# Side-chain swaps in a minibinder for a universal stress protein

A tyrosine sits in a methionine-rich helical stretch of the target, a universal stress protein from Oceanospirillaceae. Every structure and binding outcome here comes from computation, not experiment.

Target: MLPTTNHILYASDLGKGSRPAFHRAVAEAIKHDAQITYLHVMEPMNSTSEAMVESYLSQDSMASLRQRGVEGVKVKVENRIKAFIDEELDGVELPKGEPLKQVRTGRPHEVILETAKELNVDMIVMGTRTHSSFGQLLLGSTAQKVLHHSKAPVMVVPL

Starting binder: ELFIERDGFELEIIIEEDDDNGKIIVILRLYDDDGDDPELEVIKEAKDLKEAKDDFKKALKIVDKAIKKKNKKKRKKQ

The predicted pose of the binder on its target:
Amino acid sequence: MLPTTNHILYASDLGKGSRPAFHRAVAEAIKHDAQITYLHVMEPMNSTSEAMVESYLSQDSMASLRQRGVEGVKVKVENRIKAFIDEELDGVELPKGEPLKQVRTGRPHEVILETAKELNVDMIVMGTRTHSSFGQLLLGSTAQKVLHHSKAPVMVVPL
Amino acid sequence: ELFIERDGFELEIIIEEDDDNGKIIVILRLYDDDGDDPELEVIKEAKDLKEAKDDFKKALKIVDKAIKKKNKKKRKKQ
Repeated sequence: MLPTTNHILYASDLGKGSRPAFHRAVAEAIKHDAQITYLHVMEPMNSTSEAMVESYLSQDSMASLRQRGVEGVKVKVENRIKAFIDEELDGVELPKGEPLKQVRTGRPHEVILETAKELNVDMIVMGTRTHSSFGQLLLGSTAQKVLHHSKAPVMVVPL
Repeated sequence: ELFIERDGFELEIIIEEDDDNGKIIVILRLYDDDGDDPELEVIKEAKDLKEAKDDFKKALKIVDKAIKKKNKKKRKKQ
């Protein structure tokens, strides 16, 4: 029996210009009559980088950050994902309804793989950025690790 | 990743190390309060933390300049 695609995991870093990867996931969902889960992974900043960033922030910005906390940021991210989905799917009807939304914390590749396993997804869709000034497409470390360890097909869309 | 309020905007700050080559990626994304897409995105690649610090400082200046421009436009519209 040929494999079927019933559930697609779309993993996004919420970056500017991420729309082509999302649109590709939507196209695959329509083609396969599949469900989409939209996943964003919030990666905690290590203490060295956090200290560096904090040295350039005002006391007001630091107070705002402390007051909001991780859960407050998660809610803001969830709201942005919903707004993004509503805008991008205006006039588009998905076969299995609106994408499910997940905002998780951890190392991106680990959480993507864990979520794919938990949800038993048939395909992972993600974008990747170039790191070269010449526009050479290089897989980022997250994409490379997902490709290396994934049991499901992975579609990497150049951004 | 960090989200902070800065002069009426939301600023997302990401500092991540590329596990394969040890390079550090500095990303700043500027959002309007009710926007679903970044108004501005600055991405810089650094070979080490010292360079990343300089890159962050430069990126923050770019963001601050954009904030000033957008706030000036908002005042004219009012």

The 78-residue binder begins without a reliable placement on the target. Each variant is built from, and compared with, the best so far, called the working design.

## 1. Leu2Ile

What does Leu2Ile do in the binder's first strand?

Prediction: Binding stays about level. Ile2 is modelled against the target's Met45 and Leu65, but the start offers no dependable contacts for comparison. Leucine stays.

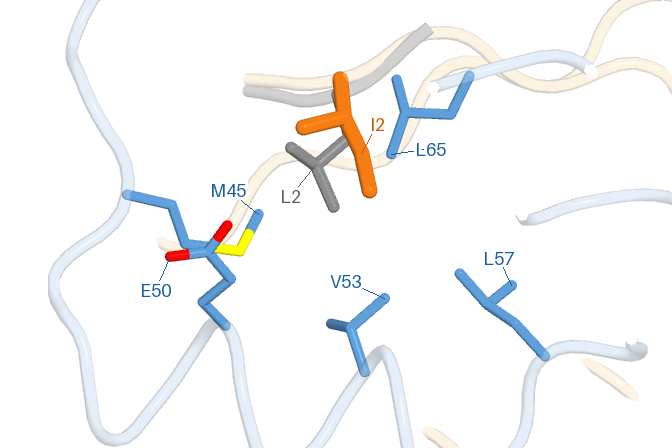
Leu2Ile near the target's Met45 and Leu65, with the old side chain gray, the new one orange and target residues blue. The close-ups each come from a single predicted structure, whose polar contacts are dashed; the discussion ignores those that don't recur across predictions.

## 2. Ile4Leu + Ile15Thr + Lys53Pro

How does Ile4Leu + Ile15Thr + Lys53Pro, spanning two strands and the helix, fare?

Prediction: It comes out behind in the prediction and is dropped. Neither design docks convincingly, so contacts cannot say why. Proline may disrupt the helix, but its effect is not isolated.

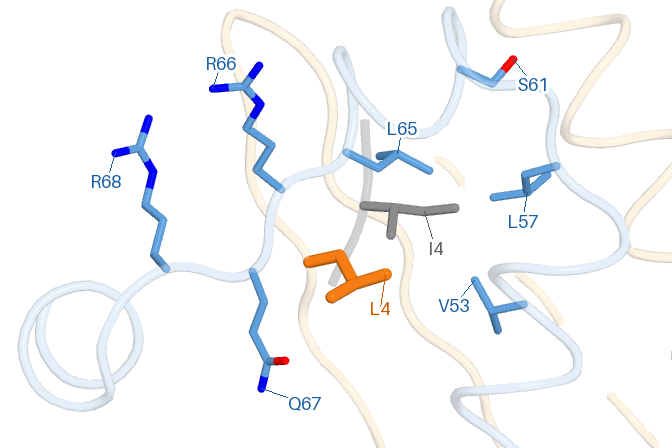
Ile4Leu near the target's Leu57, Ser61 and Leu65.

## 3. Leu49Phe

What follows from Leu49Phe in the binder's helix?

Prediction: Predicted affinity rises, and this becomes the working design. Leu49 had no settled placement, whereas Phe49 rests against the target's Thr48, Ser49 and Met52. A broad ring plausibly covers this patch better, and aromatic rings pair well with methionine.

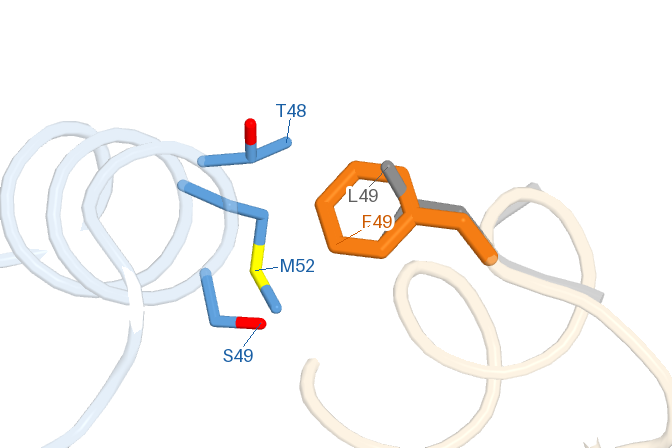
Leu49Phe beside the target's Thr48, Ser49 and Met52.

## 4. Glu1Gln + Asp36Pro

What does Glu1Gln + Asp36Pro do at the binder's tip and in a loop?

Prediction: The pair is predicted to boost binding and is kept. Gln1 gives up Glu1's hydrogen bond to the target's His40, retains the backbone pairing with Glu43, and adds a bond to that residue's backbone and contact with Met42.

Asp36 formed a salt bridge with the target's Arg19 but sat near its acidic Glu87 and Glu88. Pro36 keeps contact with Phe84 and adds Ala83. Relief of repulsion may help, though neither swap is tested alone.

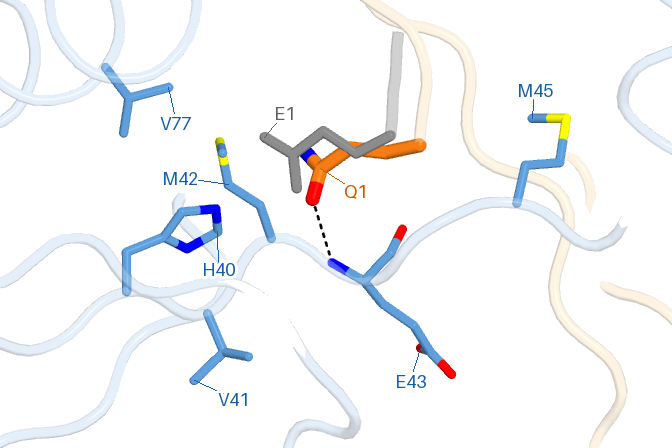
Glu1Gln beside the target's His40, Met42 and Glu43.

## 5. Glu10Lys

How does Glu10Lys, a charge reversal in the second strand, fare?

Prediction: This variant is predicted to bind more weakly, so glutamate stays. Glu10 formed a salt bridge with the target's Arg68, while Lys10 lies near its positive Lys76. Trading attraction for repulsion is the likely cost.

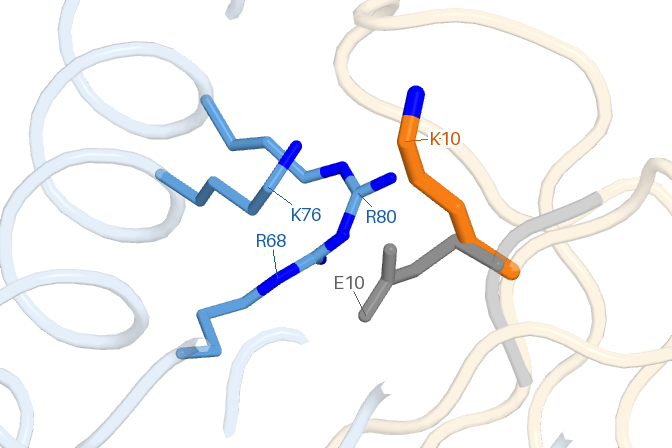
Glu10Lys near the target's Arg68, Lys76 and Arg80.

## 6. Lys53Glu

What about Lys53Glu, a charge reversal in the helix?

Prediction: It is predicted to improve binding and joins the working design. Lys53 leaned on the target's Met52. Glu53 does too, and also lies against Tyr56 and hydrogen-bonds to it. The carboxylate can accept a bond from the tyrosine hydroxyl, which probably explains the gain.

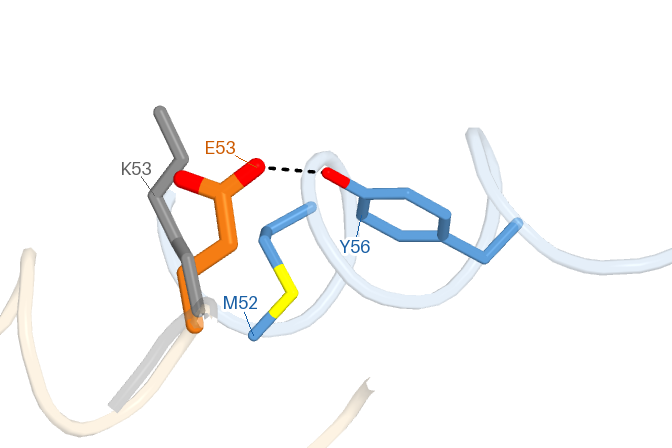
Lys53Glu beside the target's Met52 and Tyr56.

## 7. Glu10Met + Pro36Glu + Phe56Asp

What happens with Glu10Met + Pro36Glu + Phe56Asp, in strand, loop and helix?

Prediction: Predicted affinity falls steeply, and the variant is discarded. No credible complex remains. Glu10 had paired with the target's Arg68, Pro36 touched Ala83 and Phe84, and the binder's Phe56 covered Met52, Val53 and Tyr56. A charged aspartate seems ill suited to that last, greasy patch, but any of the swaps could contribute.

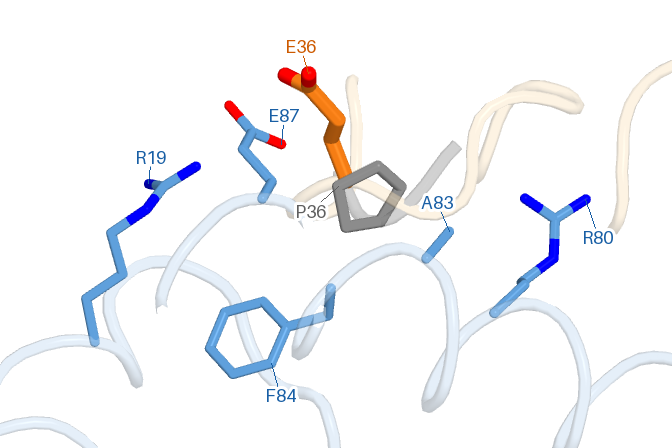
Pro36Glu near the target's Ala83, Phe84 and Glu87.

## 8. Glu17Gly + Ile27Ala

What does trimming two strand residues, Glu17Gly + Ile27Ala, do?

Prediction: Modelled binding hardly moves, and neither swap is kept. Glu17 only grazed the target's Asn46, and Gly17 has no lasting contact. Neither residue at binder position 27 engages the target steadily, so there is apparently little to lose.

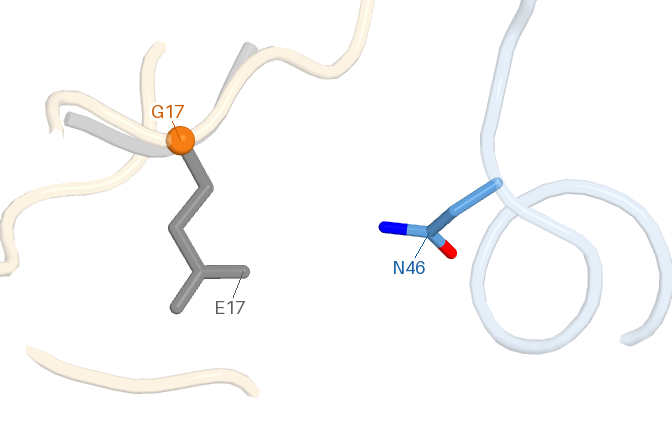
Glu17Gly near the target's Asn46.

## 9. Asp37Glu

How does Asp37Glu, lengthening a loop acid, fare?

Prediction: It ties in the prediction, and the working design stands. Both acids form a salt bridge with the target's Arg19. Glutamate escapes the nearby negative charge of Glu87, but the binder's Asp33 loses a backbone hydrogen bond to Arg80, perhaps offsetting that.

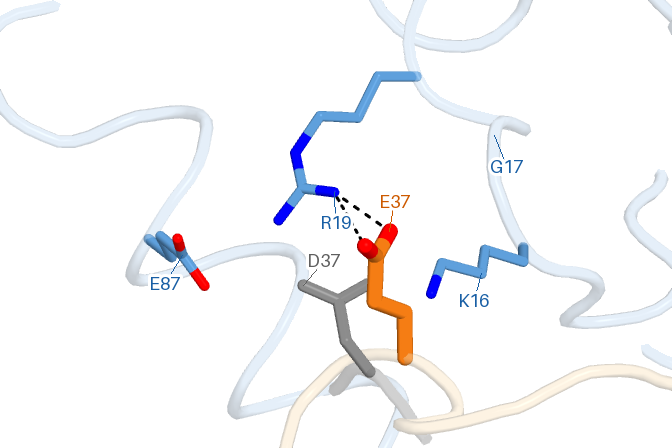
Asp37Glu near the target's Arg19 and Glu87.

## 10. Leu2Ile

What does Leu2Ile do in the current working design?

Prediction: Expected affinity is about the same, so leucine remains. Leu2 touched the target's Met45, Glu50, Val53 and Leu65, while Ile2 reaches only Met45 and Leu65. The binder's Ile4 gains contact with Ser61. Either hydrophobic shape seems adequate here.

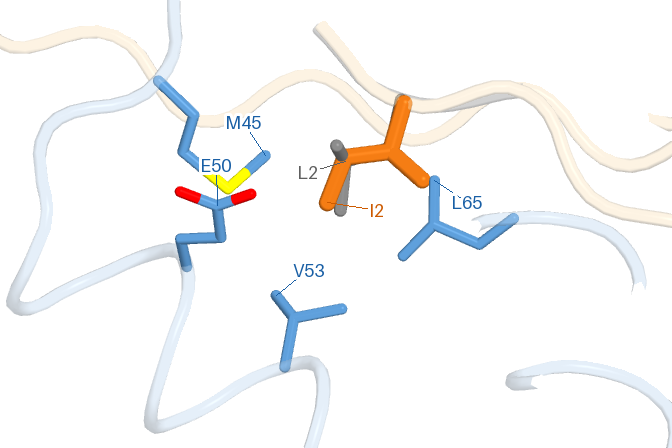
Leu2Ile among the target's Met45, Glu50, Val53 and Leu65.

## 11. Arg29Gln + Pro36Leu + Ile43Val

What comes of Arg29Gln + Pro36Leu + Ile43Val, in two strands and a loop?

Prediction: Computed binding is essentially unchanged, and the set is left out. Gln29 loses Arg29's faint contact with the target's Asp13, Leu14 and Gly15. Val43 brushes the target's Ser133, where Ile43 had no regular partner. Leu36 keeps proline's contacts with Ala83 and Phe84 and adds Glu87, suggesting that proline is not essential.

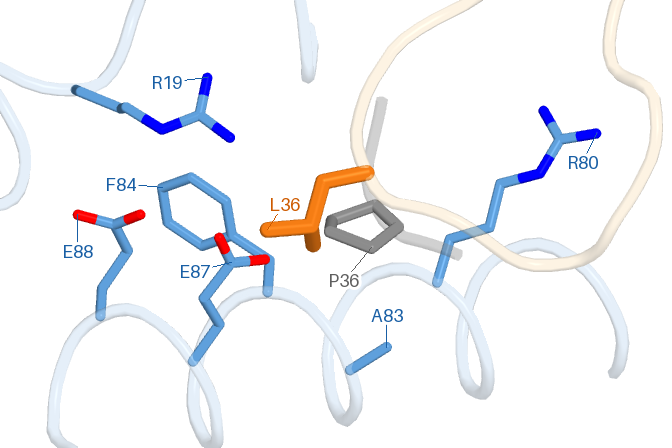
Pro36Leu beside the target's Ala83, Phe84 and Glu87.

## 12. Glu5Asp + Gly35Asp

How does Glu5Asp + Gly35Asp, in the first strand and a loop, compare?

Prediction: The modelled result is a draw, and neither swap is adopted. Asp5 preserves Glu5's salt bridge with the target's Arg68 and backbone bond to Ser61, adding a hydrogen bond to Ser64. Binder position 35 only skims Arg80 either way. Keeping the charge pair may be what matters.

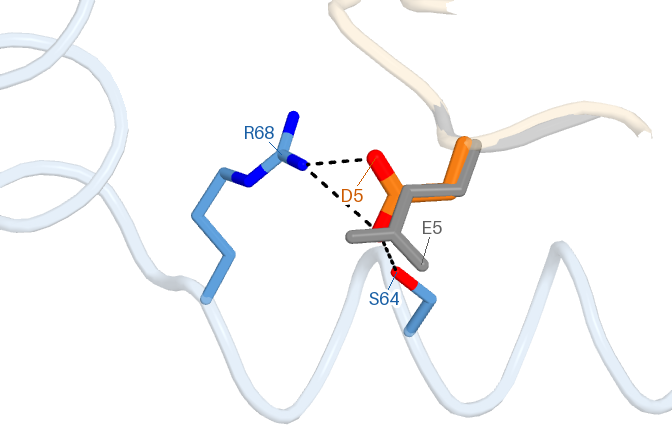
Glu5Asp beside the target's Ser64 and Arg68.

## 13. Pro36Arg + Phe56His + Lys57Gly

What does Pro36Arg + Phe56His + Lys57Gly do across loop and helix?

Prediction: It is predicted to impair binding severely and is rejected. The binder no longer docks reliably. Pro36 had met the target's Ala83 and Phe84, the binder's Phe56 its Met52, Val53 and Tyr56, and Lys57 that same tyrosine. Histidine is more polar than phenylalanine, and glycine can loosen a helix. As in variant 7, positions 36 and 56 change together, so the cause stays unresolved.

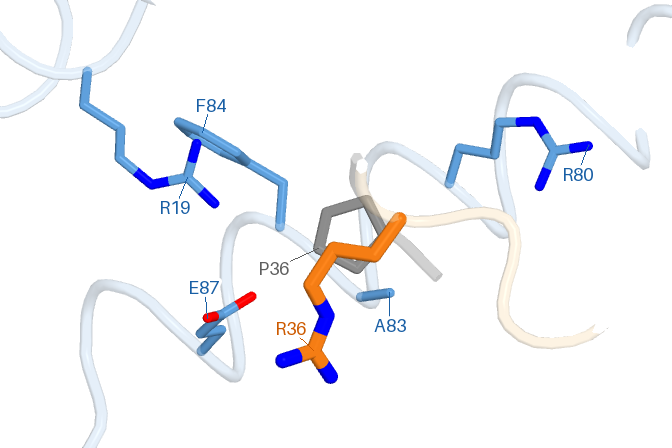
Pro36Arg, with the variant laid onto the earlier design's pose, near the target's Arg19, Ala83 and Phe84.

## 14. Phe3Leu + Tyr31Trp + Asp37Glu

How does Phe3Leu + Tyr31Trp + Asp37Glu, in two strands and a loop, fare?

Prediction: It comes out ahead in the prediction, and all three swaps carry forward. Phe3 touched the target's Val73 and Val77. Leu3 lies against Arg68, Val73, Lys76 and Arg80, with a backbone hydrogen bond to Arg68. Trp31 rests on Arg80 as tyrosine did, and the binder's Glu10 gains a salt bridge to that arginine.

The acid at binder position 37 switches from the target's Arg19 to Lys16. That swap alone made little difference in variant 9, so the gain probably involves the other swaps or the combination.

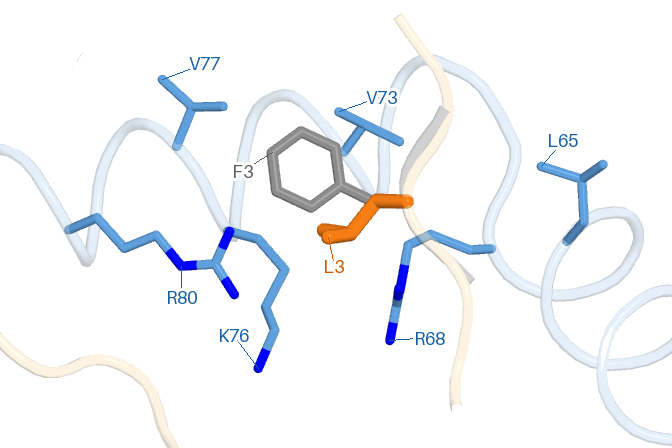
Phe3Leu among the target's Arg68, Val73, Lys76, Val77 and Arg80.

## 15. Ile4Val + Glu16Arg + Ala52Gln

What follows from Ile4Val + Glu16Arg + Ala52Gln, in two strands and the helix?

Prediction: The variant is predicted to bind more tightly and becomes the working design. Val4 retains isoleucine's contacts with the target's Leu57, Ser61 and Leu65. Glu16 faced the like-charged Glu43 of the target, whereas Arg16 forms a salt bridge with it. Ala52 had no steady partner, but Gln52 hydrogen-bonds to the target's Ser49 and touches Met52. Both new polar links are plausible contributors, though neither is isolated.

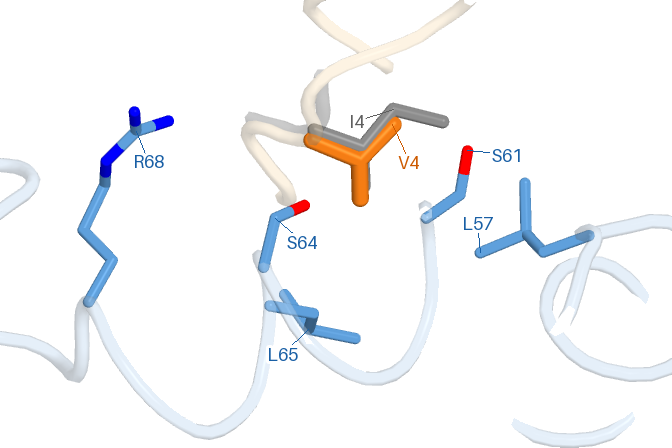
Ile4Val beside the target's Leu57, Ser61 and Leu65.

## 16. Arg6Pro + Gly35Pro

What does Arg6Pro + Gly35Pro do in the first strand and a loop?

Prediction: The pair is predicted to diminish binding and is set aside. Pro6 loses Arg6's light contact around the target's Tyr56, Leu57, Ser58 and Ser61, while Pro35 settles against Ala83, which glycine only grazed. The binder's Glu5 loses its backbone bonds to Ser61 and Ser64. Proline may distort the strand, although the swaps are not separated.

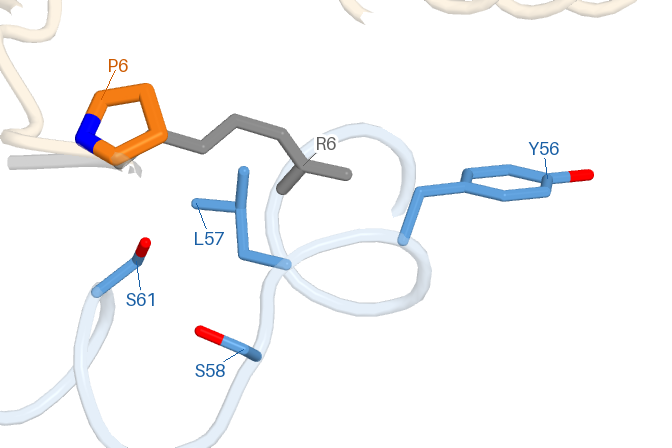
Arg6Pro near the target's Tyr56, Leu57, Ser58 and Ser61.

## What this target wants

Variant 15 is the best overall, far ahead of the start in the prediction and with a confidently modelled interface.

Final binder: QLLVERDGFELEIIIREDDDNGKIIVILRLWDDDGPEPELEVIKEAKDFKEQEDDFKKALKIVDKAIKKKNKKKRKKQ

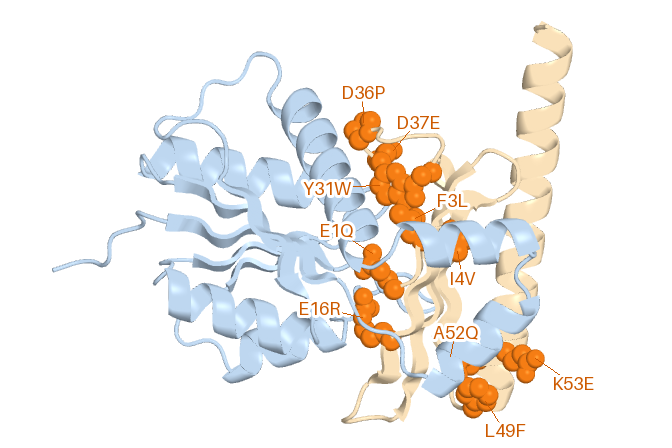
The whole final complex, target pale blue and binder pale orange, with side chains that differ from the start as orange spheres.

The predictions favor a binder helix that covers the target's stretch from Thr48 to Tyr56. Phe49 and the hydrogen-bonding Glu53 each have support from a single swap, while Gln52 and Phe56 add modelled contacts. The first strand supplies aliphatic side chains at positions 2 to 4, against the target's Met45, Leu57, Leu65 and Val73.

The favored charges complement the target: acids at binder positions 5 and 10 for Arg68, Lys76 and Arg80, an acid at 37 for Lys16 and Arg19, and arginine at 16 for Glu43. Proline or leucine suits position 36, beside the target's Phe84.

The predictions argue most directly against lysine at binder position 10. On evidence from combined swaps only, they also discourage proline at 6 or 53, and pairing a charged residue at 36 with a polar replacement for Phe56.